Student: The target is a FidL-like membrane protein from Erwinia, with this sequence: MIVAVALTAFIGHWVVWRERIVPFKCTFFTHYDFGKNQSDLTFSVTQDMRFYSKESGYVIFNGKVTINGETKKLNRSLLLSDGVFLQGKTISYHIKDMKKSILDDTPDNVFKMLLGEYTFNPETFQIDIFPLDKKSYIVGGPYSFTSSCIRY

The starting minibinder is: EILFNLVIRNKGKYEELKKYFQEEMEKYKDLIKEGLISVHFIIHEYNGLHNIVVLAKDSVPESVTDRIRELFERTAEENSDAEAKIYHSRDDPQ

Predicted complex (target, then binder):
């Protein structure tokens, strides 16, 4: 009886704690410069992350990419589905679709470099969310953290 | 704001570098108390990756952020189990 009560309380706590992370929405701007070795690749991109539930999310990338001194527009979004809570505060979504604005002239292989911060394999979007305070978080992908972010 | 991230693949090396960074960041304790710099030691348990993260607000003098950048980059160069990644970002809604 005592063991059954403790187990029930533990499971209940784990379920409640896990589900508090969604819905989670935040927007941040990242400037990332790959080059100090004559590399000419920089990103200046707003990333709007909207994780509505375990099953549903949406990410918007909006900004510009500079490639060898030439500026390209980046405006595309990812539709996310079938999320799985991993250990810690990590959510792994399936990338269901990617839509490009007609104004987006960034090459796909260049965008994949930015997307690679969040992808363990080509079909997943994986996000790790580390709390700083009530509204402030550090967000990143499977390899590193990329930005602080204010939840809205 | 600048995010400095040292990604470390070896647990023993992480523990060594954590102590080293705790000592080195004491130089900036006033900035940390003011909330202009923050230091975080984070483990991705499912990946086995260990992270040392420093956030520096835009108001931190460039001389300070240059010294922190050098610390991260030199540490990564001296340790094959570690990689430094540095991002410039803002956390404001657009």
């Amino acid at each position: 009886m005592i063991v059954a009560v403790a187990l029930t309380a533990f499971i209940g706590h784990w379920v409640v704690w896990r589900e508090r992370i969604v819905p989670f929405k935040c927007t941040f701007f990242t400037h990332y410069d790959f080059g100090k070795n004559q590399s000419d690749l920089t990103f200046s991109v707003t990333q709007d992350m909207r994780f509505y539930s375990k099953e549903s999310g949406y990410v918007i990338f909006n900004g510009k990419v500079t490639i060898n001194g030439e500026t390209k527009k980046l405006n595309r979004s990812l539709l996310l589905s079938d999320g799985v809570f991993l250990q810690g505060k990590t959510i792994s979504y399936h990338i269901k679709d990617m839509k490009k604005s007609i104004l987006d002239d960034t090459p796909d292989n260049v965008f994949k470099m930015l997307l690679g911060e969040y992808t363990f394999n080509p079909e997943t979007f994986q996000i790790d969310i580390f709390p700083l305070d009530k509204k402030s978080y550090i967000v990143g992908g499977p390899y590193s953290f990329t930005s602080s972010c204010i939840r809205y | 704001e600048i995010l400095f991230n040292l990604v470390i693949r070896n647990k023993g090396k992480y523990e060594e570098l954590k102590k080293y960074f705790q000592e080195e960041m004491e130089k900036y304790k006033d900035l940390i108390k003011e909330g202009l710099i923050s230091v975080h030691f984070i483990i991705h348990e499912y990946n086995g990756l260990h992270n040392i993260v420093v956030l520096a607000k835009d108001s931190v003098p460039e001389s300070v952020t240059d010294r922190i950048r050098e610390l991260f980059e030199r540490t990564a160069e001296e340790n094959s189990d570690a990689e430094a990644k540095i991002y410039h970002s803002r956390d404001d809604p657009q």

Tutor: Every structure and outcome here is predicted, and nothing rests on measured binding.

Student: What does H40->N do in the binder's second strand?

Tutor: Predicted binding is essentially unchanged. Histidine rests against target L132 and I138, while asparagine keeps I138 and trades L132 for F130. This looks like an even exchange within one hydrophobic patch, and the starting design stays.

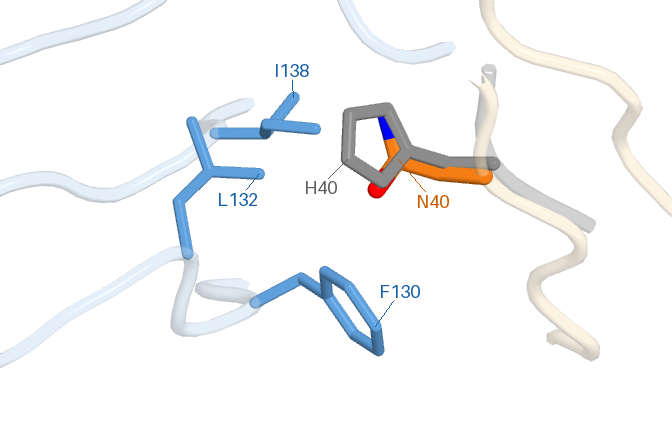
H40->N is shown near target F130, L132 and I138, with the old side chain gray, the new one orange and target residues blue. These views use one predicted model apiece and draw its polar contacts as dashes; the text goes by what most predictions agree on, which may be fewer bonds.

Student: What about S89->I, in the fourth strand?

Tutor: It scores level with the start and is not kept. Serine hydrogen-bonds to target S147. Isoleucine has no hydroxyl for that bond, but it spreads across target T30, S147 and S148, so the broader contact may make up for the loss.

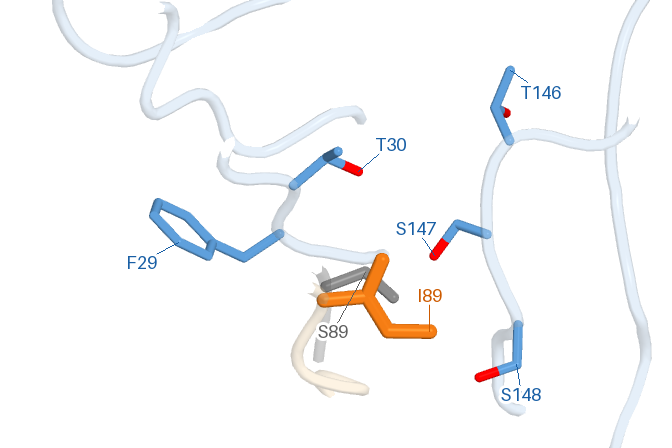
S89->I is shown with target T30, S147 and S148.

Student: How does Y87->V + S89->V fare on that same strand?

Tutor: Predicted affinity holds about steady. Binder Y87 lies against target Y32 and T146 and hydrogen-bonds to E117 and S144, whereas V87 reaches only target T30. Binder V89 still touches target S147 but cannot bond to it. The contacts don't explain why these losses cost so little. Neither replacement is carried forward.

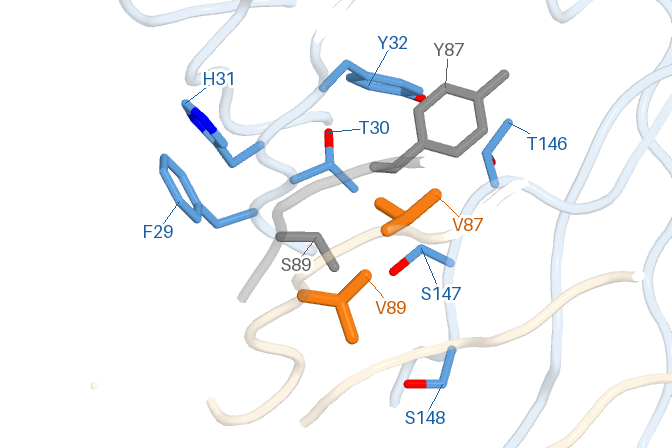
Y87->V + S89->V is shown with target T30, Y32, T146 and S147.

Student: And H44->P, in the second strand?

Tutor: This mutant matches the start in silico, so it is set aside. Histidine touches target D128 and F145 and hydrogen-bonds to D128. Proline keeps both neighbours without the bond, which suggests that histidine's bond is worth little, or that a new one from binder N5 to target S144 compensates.

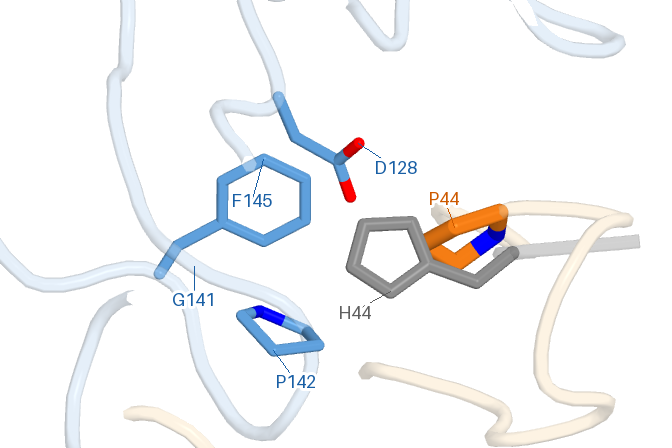
H44->P appears beside target D128, G141, P142 and F145.

Student: What happens with N51->L + S89->T?

Tutor: Predicted binding is improved, making this the best design so far. In the third strand, binder N51 sits against target F145, and leucine offers a nonpolar side chain that only grazes target Y143, S144 and F145. Binder T89 preserves serine's hydrogen bond to target S147 and adds bonds to T30 and the backbone of F29. Threonine combines a hydroxyl with a branched shape suited to strands, which may help, but the replacements arrive together and neither can take the credit alone.

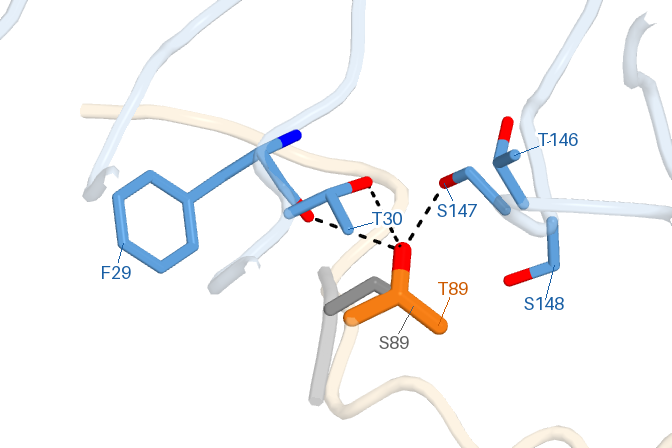
S89->T is shown with target F29, T30 and S147.

Student: With those two in place, what does D92->L do?

Tutor: Predicted affinity decreases sharply. Binder D92, in the loop after the fourth strand, only brushes target I150. With leucine, the binder cannot be placed reliably on the target, so there are no trustworthy new contacts to compare. So faint an original contact doesn't explain the drop. Aspartate stays.

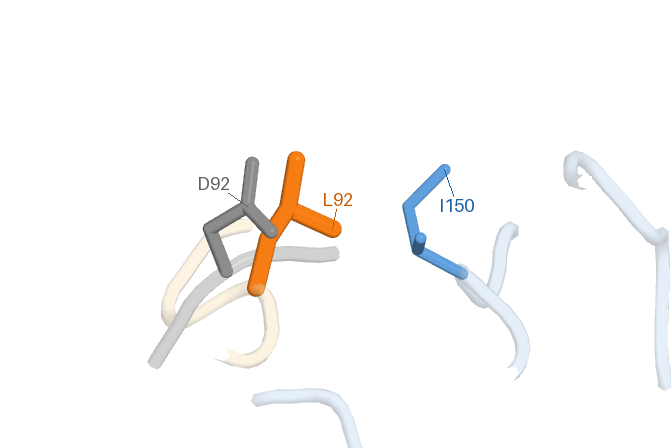
D92->L is shown near target I150.

Student: What comes of H44->K?

Tutor: It outperforms the best design so far by a wide margin in silico and is carried forward. Histidine hydrogen-bonds to target D128. Lysine forms a salt bridge with that aspartate, bonds to the backbone of target G141, and lies along P142 and F145. Nearby, binder Y46 gains its own hydrogen bond to target D128. Lysine probably suits this site because its long nonpolar stem ends in a positive charge, a combination that neither proline nor a mostly neutral histidine supplies.

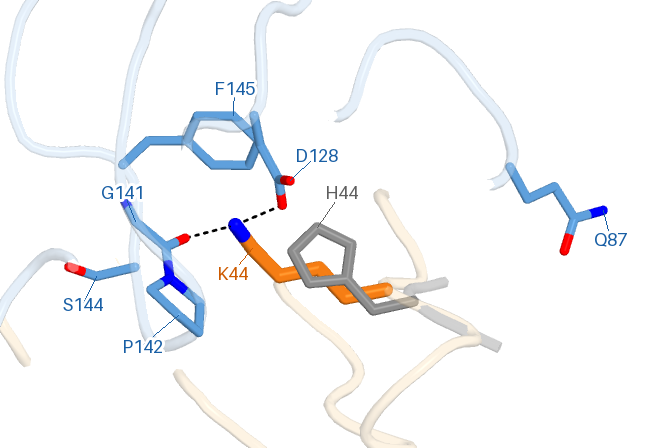
H44->K appears among target D128, G141, P142 and F145.

Student: How about L3->N, in the first strand?

Tutor: That scores below the best design so far, so leucine remains. Binder L3 covers target F145, T146 and S147. Asparagine touches only T146, hydrogen-bonding to its backbone, and binder L51 also loses contact with target F145. The new bond seems a poor trade for nonpolar cover over an aromatic ring.

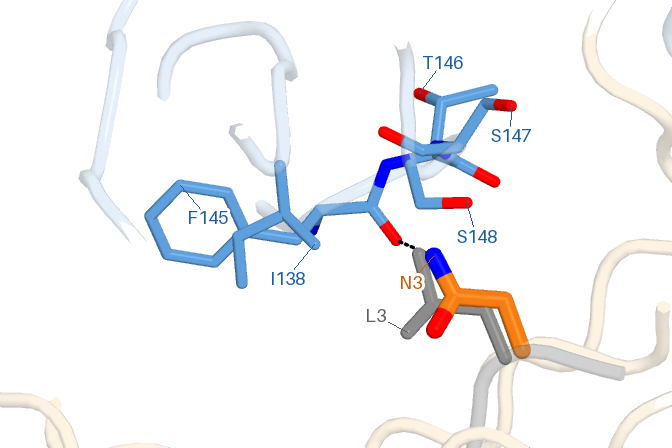
L3->N is shown with target F145, T146 and S147.

Student: What does D91->P do at the end of the fourth strand?

Tutor: Predicted affinity increases, and proline joins the best design so far. Aspartate contacts target C149 and I150, and proline adds S148. Binder L3 now reaches target I138, while binder T89 swaps its bond to target S147 for one to the backbone of S148. An uncharged ring plausibly suits these mostly nonpolar neighbours better than a carboxylate does, and it may also steady the end of the strand.

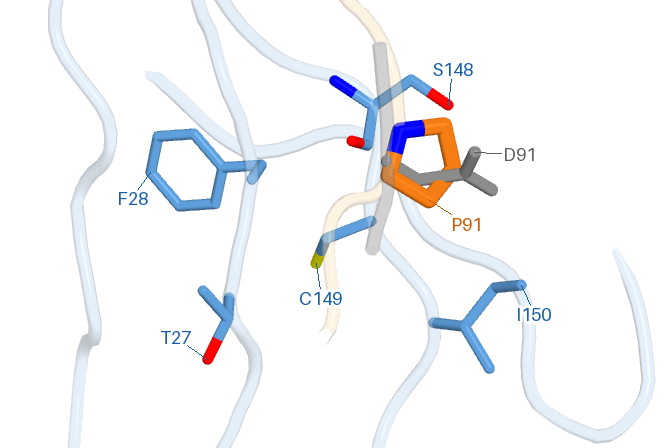
D91->P appears beside target S148, C149 and I150.

Student: Where does Y87->F + D92->I land?

Tutor: About level in silico, and the pair is not adopted. Binder F87 keeps the ring contacts with target T30, Y32, F145 and T146 but loses tyrosine's bonds to E117 and S144. Meanwhile, binder K85 gains a salt bridge to target E117. In the best design so far, binder D92 pairs with the backbone of target T27 and touches F28. Isoleucine does both and also reaches target T46, so gains and losses may cancel.

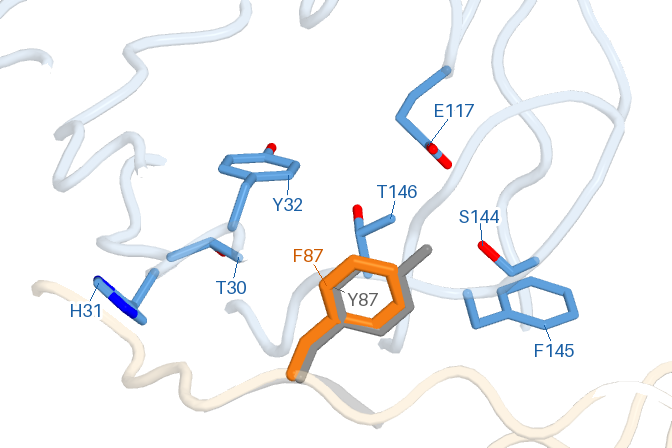
Y87->F is shown with target Y32, E117, S144 and T146.

Student: What is the effect of N5->H, in the first strand?

Tutor: Predicted binding is greatly reduced, and asparagine is retained. Both residues touch target S144 and F145 and hydrogen-bond to the F145 backbone, so their own contacts don't explain the difference. However, binder K85 loses its contact with target S144, and binder Y87 loses its bond to that serine. The bulkier ring might be disturbing its neighbours.

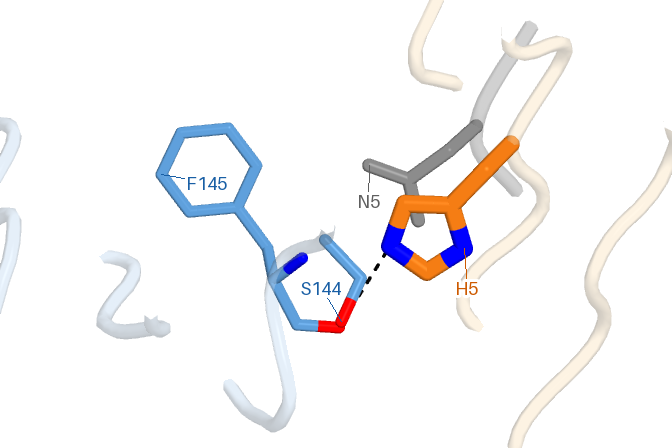
N5->H appears next to target S144 and F145.

Student: And Y46->V, in the loop after the second strand?

Tutor: There is no clear change in predicted affinity. Tyrosine lies against target T90 and P142 and hydrogen-bonds to Q126 and D128. Valine instead meets target L86, Q87 and T90, while binder N47 picks up a bond to target Q126. The loop appears able to settle in more than one way. Tyrosine stays.

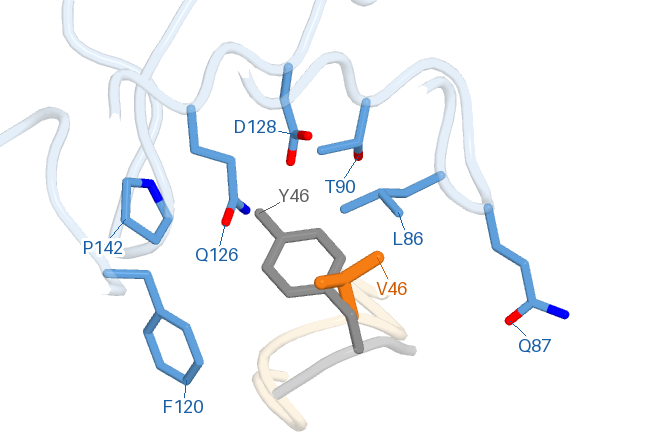
Y46->V is shown with target L86, Q87, T90, Q126 and D128.

Student: How does T89->V + D92->Y compare?

Tutor: It scores alongside the best design so far and does not displace it. Binder V89 stays against target T30 and S147 but gives up threonine's bonds to T30 and the backbones of F29 and S148. Binder Y92 keeps the backbone pairing with target T27 and the contact with F28, then adds contact with F29 and a hydrogen bond to T46. One replacement may offset the other, though this mutant cannot separate them.

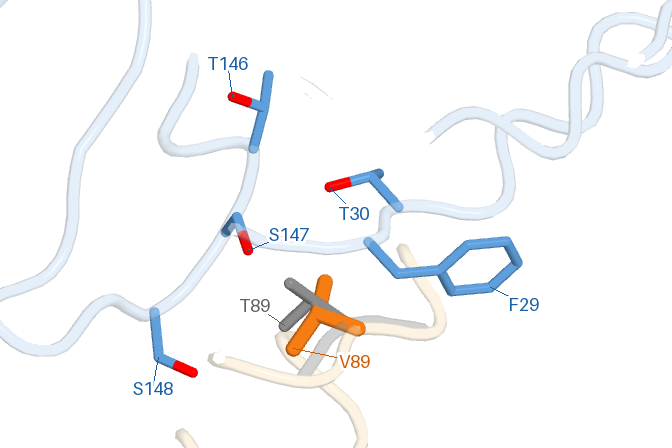
T89->V appears with target F29, T30, S147 and S148.

Student: What about P91->Q?

Tutor: It underperforms in silico, so proline is kept. Glutamine touches the same target residues, S148, C149 and I150, and even hydrogen-bonds to S148. Yet binder L3 loses target I138, and binder T89 shifts its bond from the target's S148 backbone back to S147, as with aspartate at binder position 91. Since glutamine is uncharged, proline's advantage probably involves its shape or rigidity, beyond simply removing a charge.

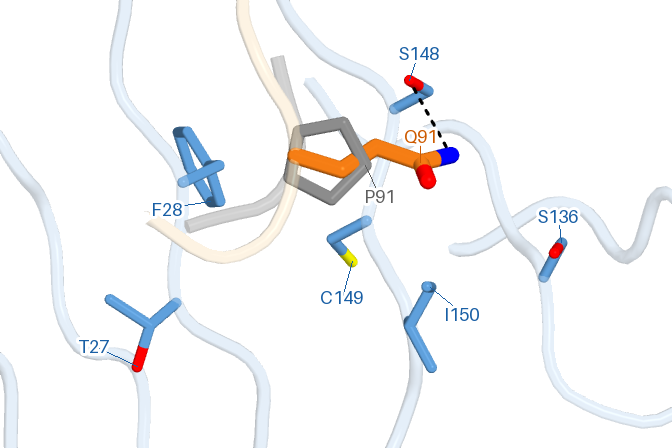
P91->Q is shown beside target S148, C149 and I150.

Student: What does H88->D + D92->L give?

Tutor: Predicted affinity decreases, and both replacements are dropped. Binder position 88 pairs with the backbone of target H31 with either side chain. Binder L92, though, loses aspartate's backbone pairing with target T27 and its contact with F28, and only skims target F29, H31 and S44. Leucine is the likelier cause, given its earlier showing alone, but an effect of binder D88 cannot be excluded.

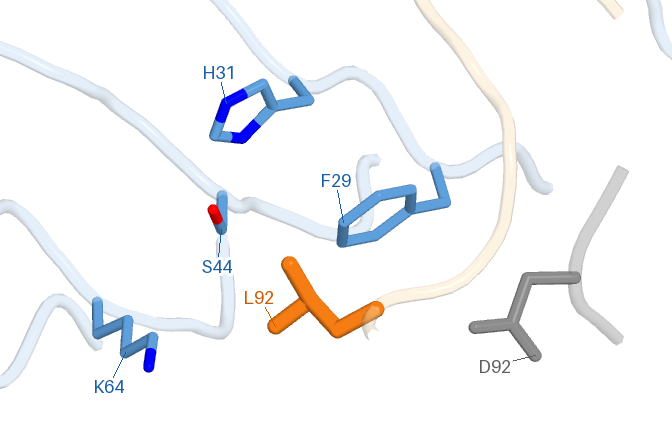
D92->L is shown near target F29, H31, S44 and K64, with the old binder laid onto the new pose.

Student: And P93->A, in the binder's tail?

Tutor: Predicted binding is about the same. Proline makes only glancing contact with target T27, and alanine has no consistent partner, so this position seems to contribute little. The replacement is not kept.

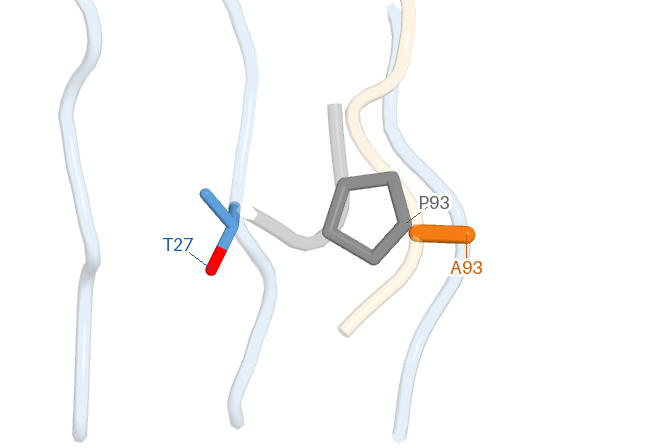
P93->A appears near target T27.

Student: Which design is best overall?

Tutor: The one carrying H44->K + N51->L + S89->T + D91->P. It scores far above the start in silico, and its interface is modelled with confidence. Its sequence is: EILFNLVIRNKGKYEELKKYFQEEMEKYKDLIKEGLISVHFIIKEYNGLHLIVVLAKDSVPESVTDRIRELFERTAEENSDAEAKIYHTRPDPQ

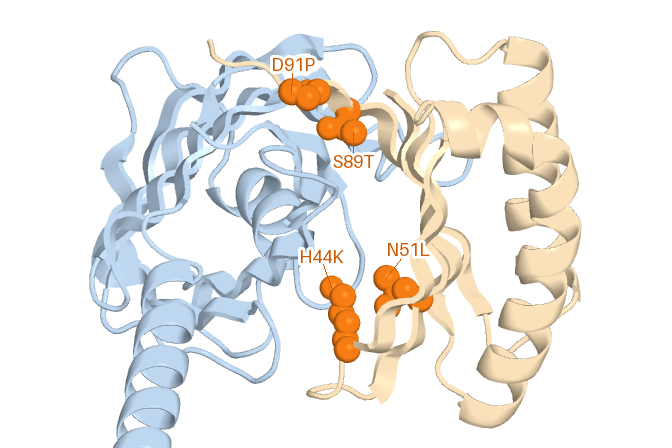
The whole complex is shown with the target pale blue, the binder pale orange and the side chains that differ from the start as orange spheres.

Student: What does this target want from a binder?

Tutor: The predictions favor a binder strand running along the target's own, with binder positions 88, 90 and 92 pairing backbone to backbone with target H31, F29 and T27. Within that stretch, they prefer proline at binder position 91, against target S148, C149 and I150. Binder T89 is favored together with L51, though their separate worth is unresolved.

They also favor nonpolar cover around target F145, supplied by binder L3, I42 and L51, with a compact asparagine at binder position 5 bonding to the F145 backbone. The clearest gain comes from a long, positively charged side chain at binder position 44, facing target D128.

Binder positions 40, 46 and 93 tolerate the alternatives tried, as does 87 in paired replacements. On the binder, the predictions argue against polar asparagine at 3, bulkier histidine at 5, aspartate or glutamine at 91, and leucine at 92. That warning about leucine does not extend to every large side chain, since the mutants with isoleucine or tyrosine at 92 keep both the pairing with target T27 and their predicted affinity.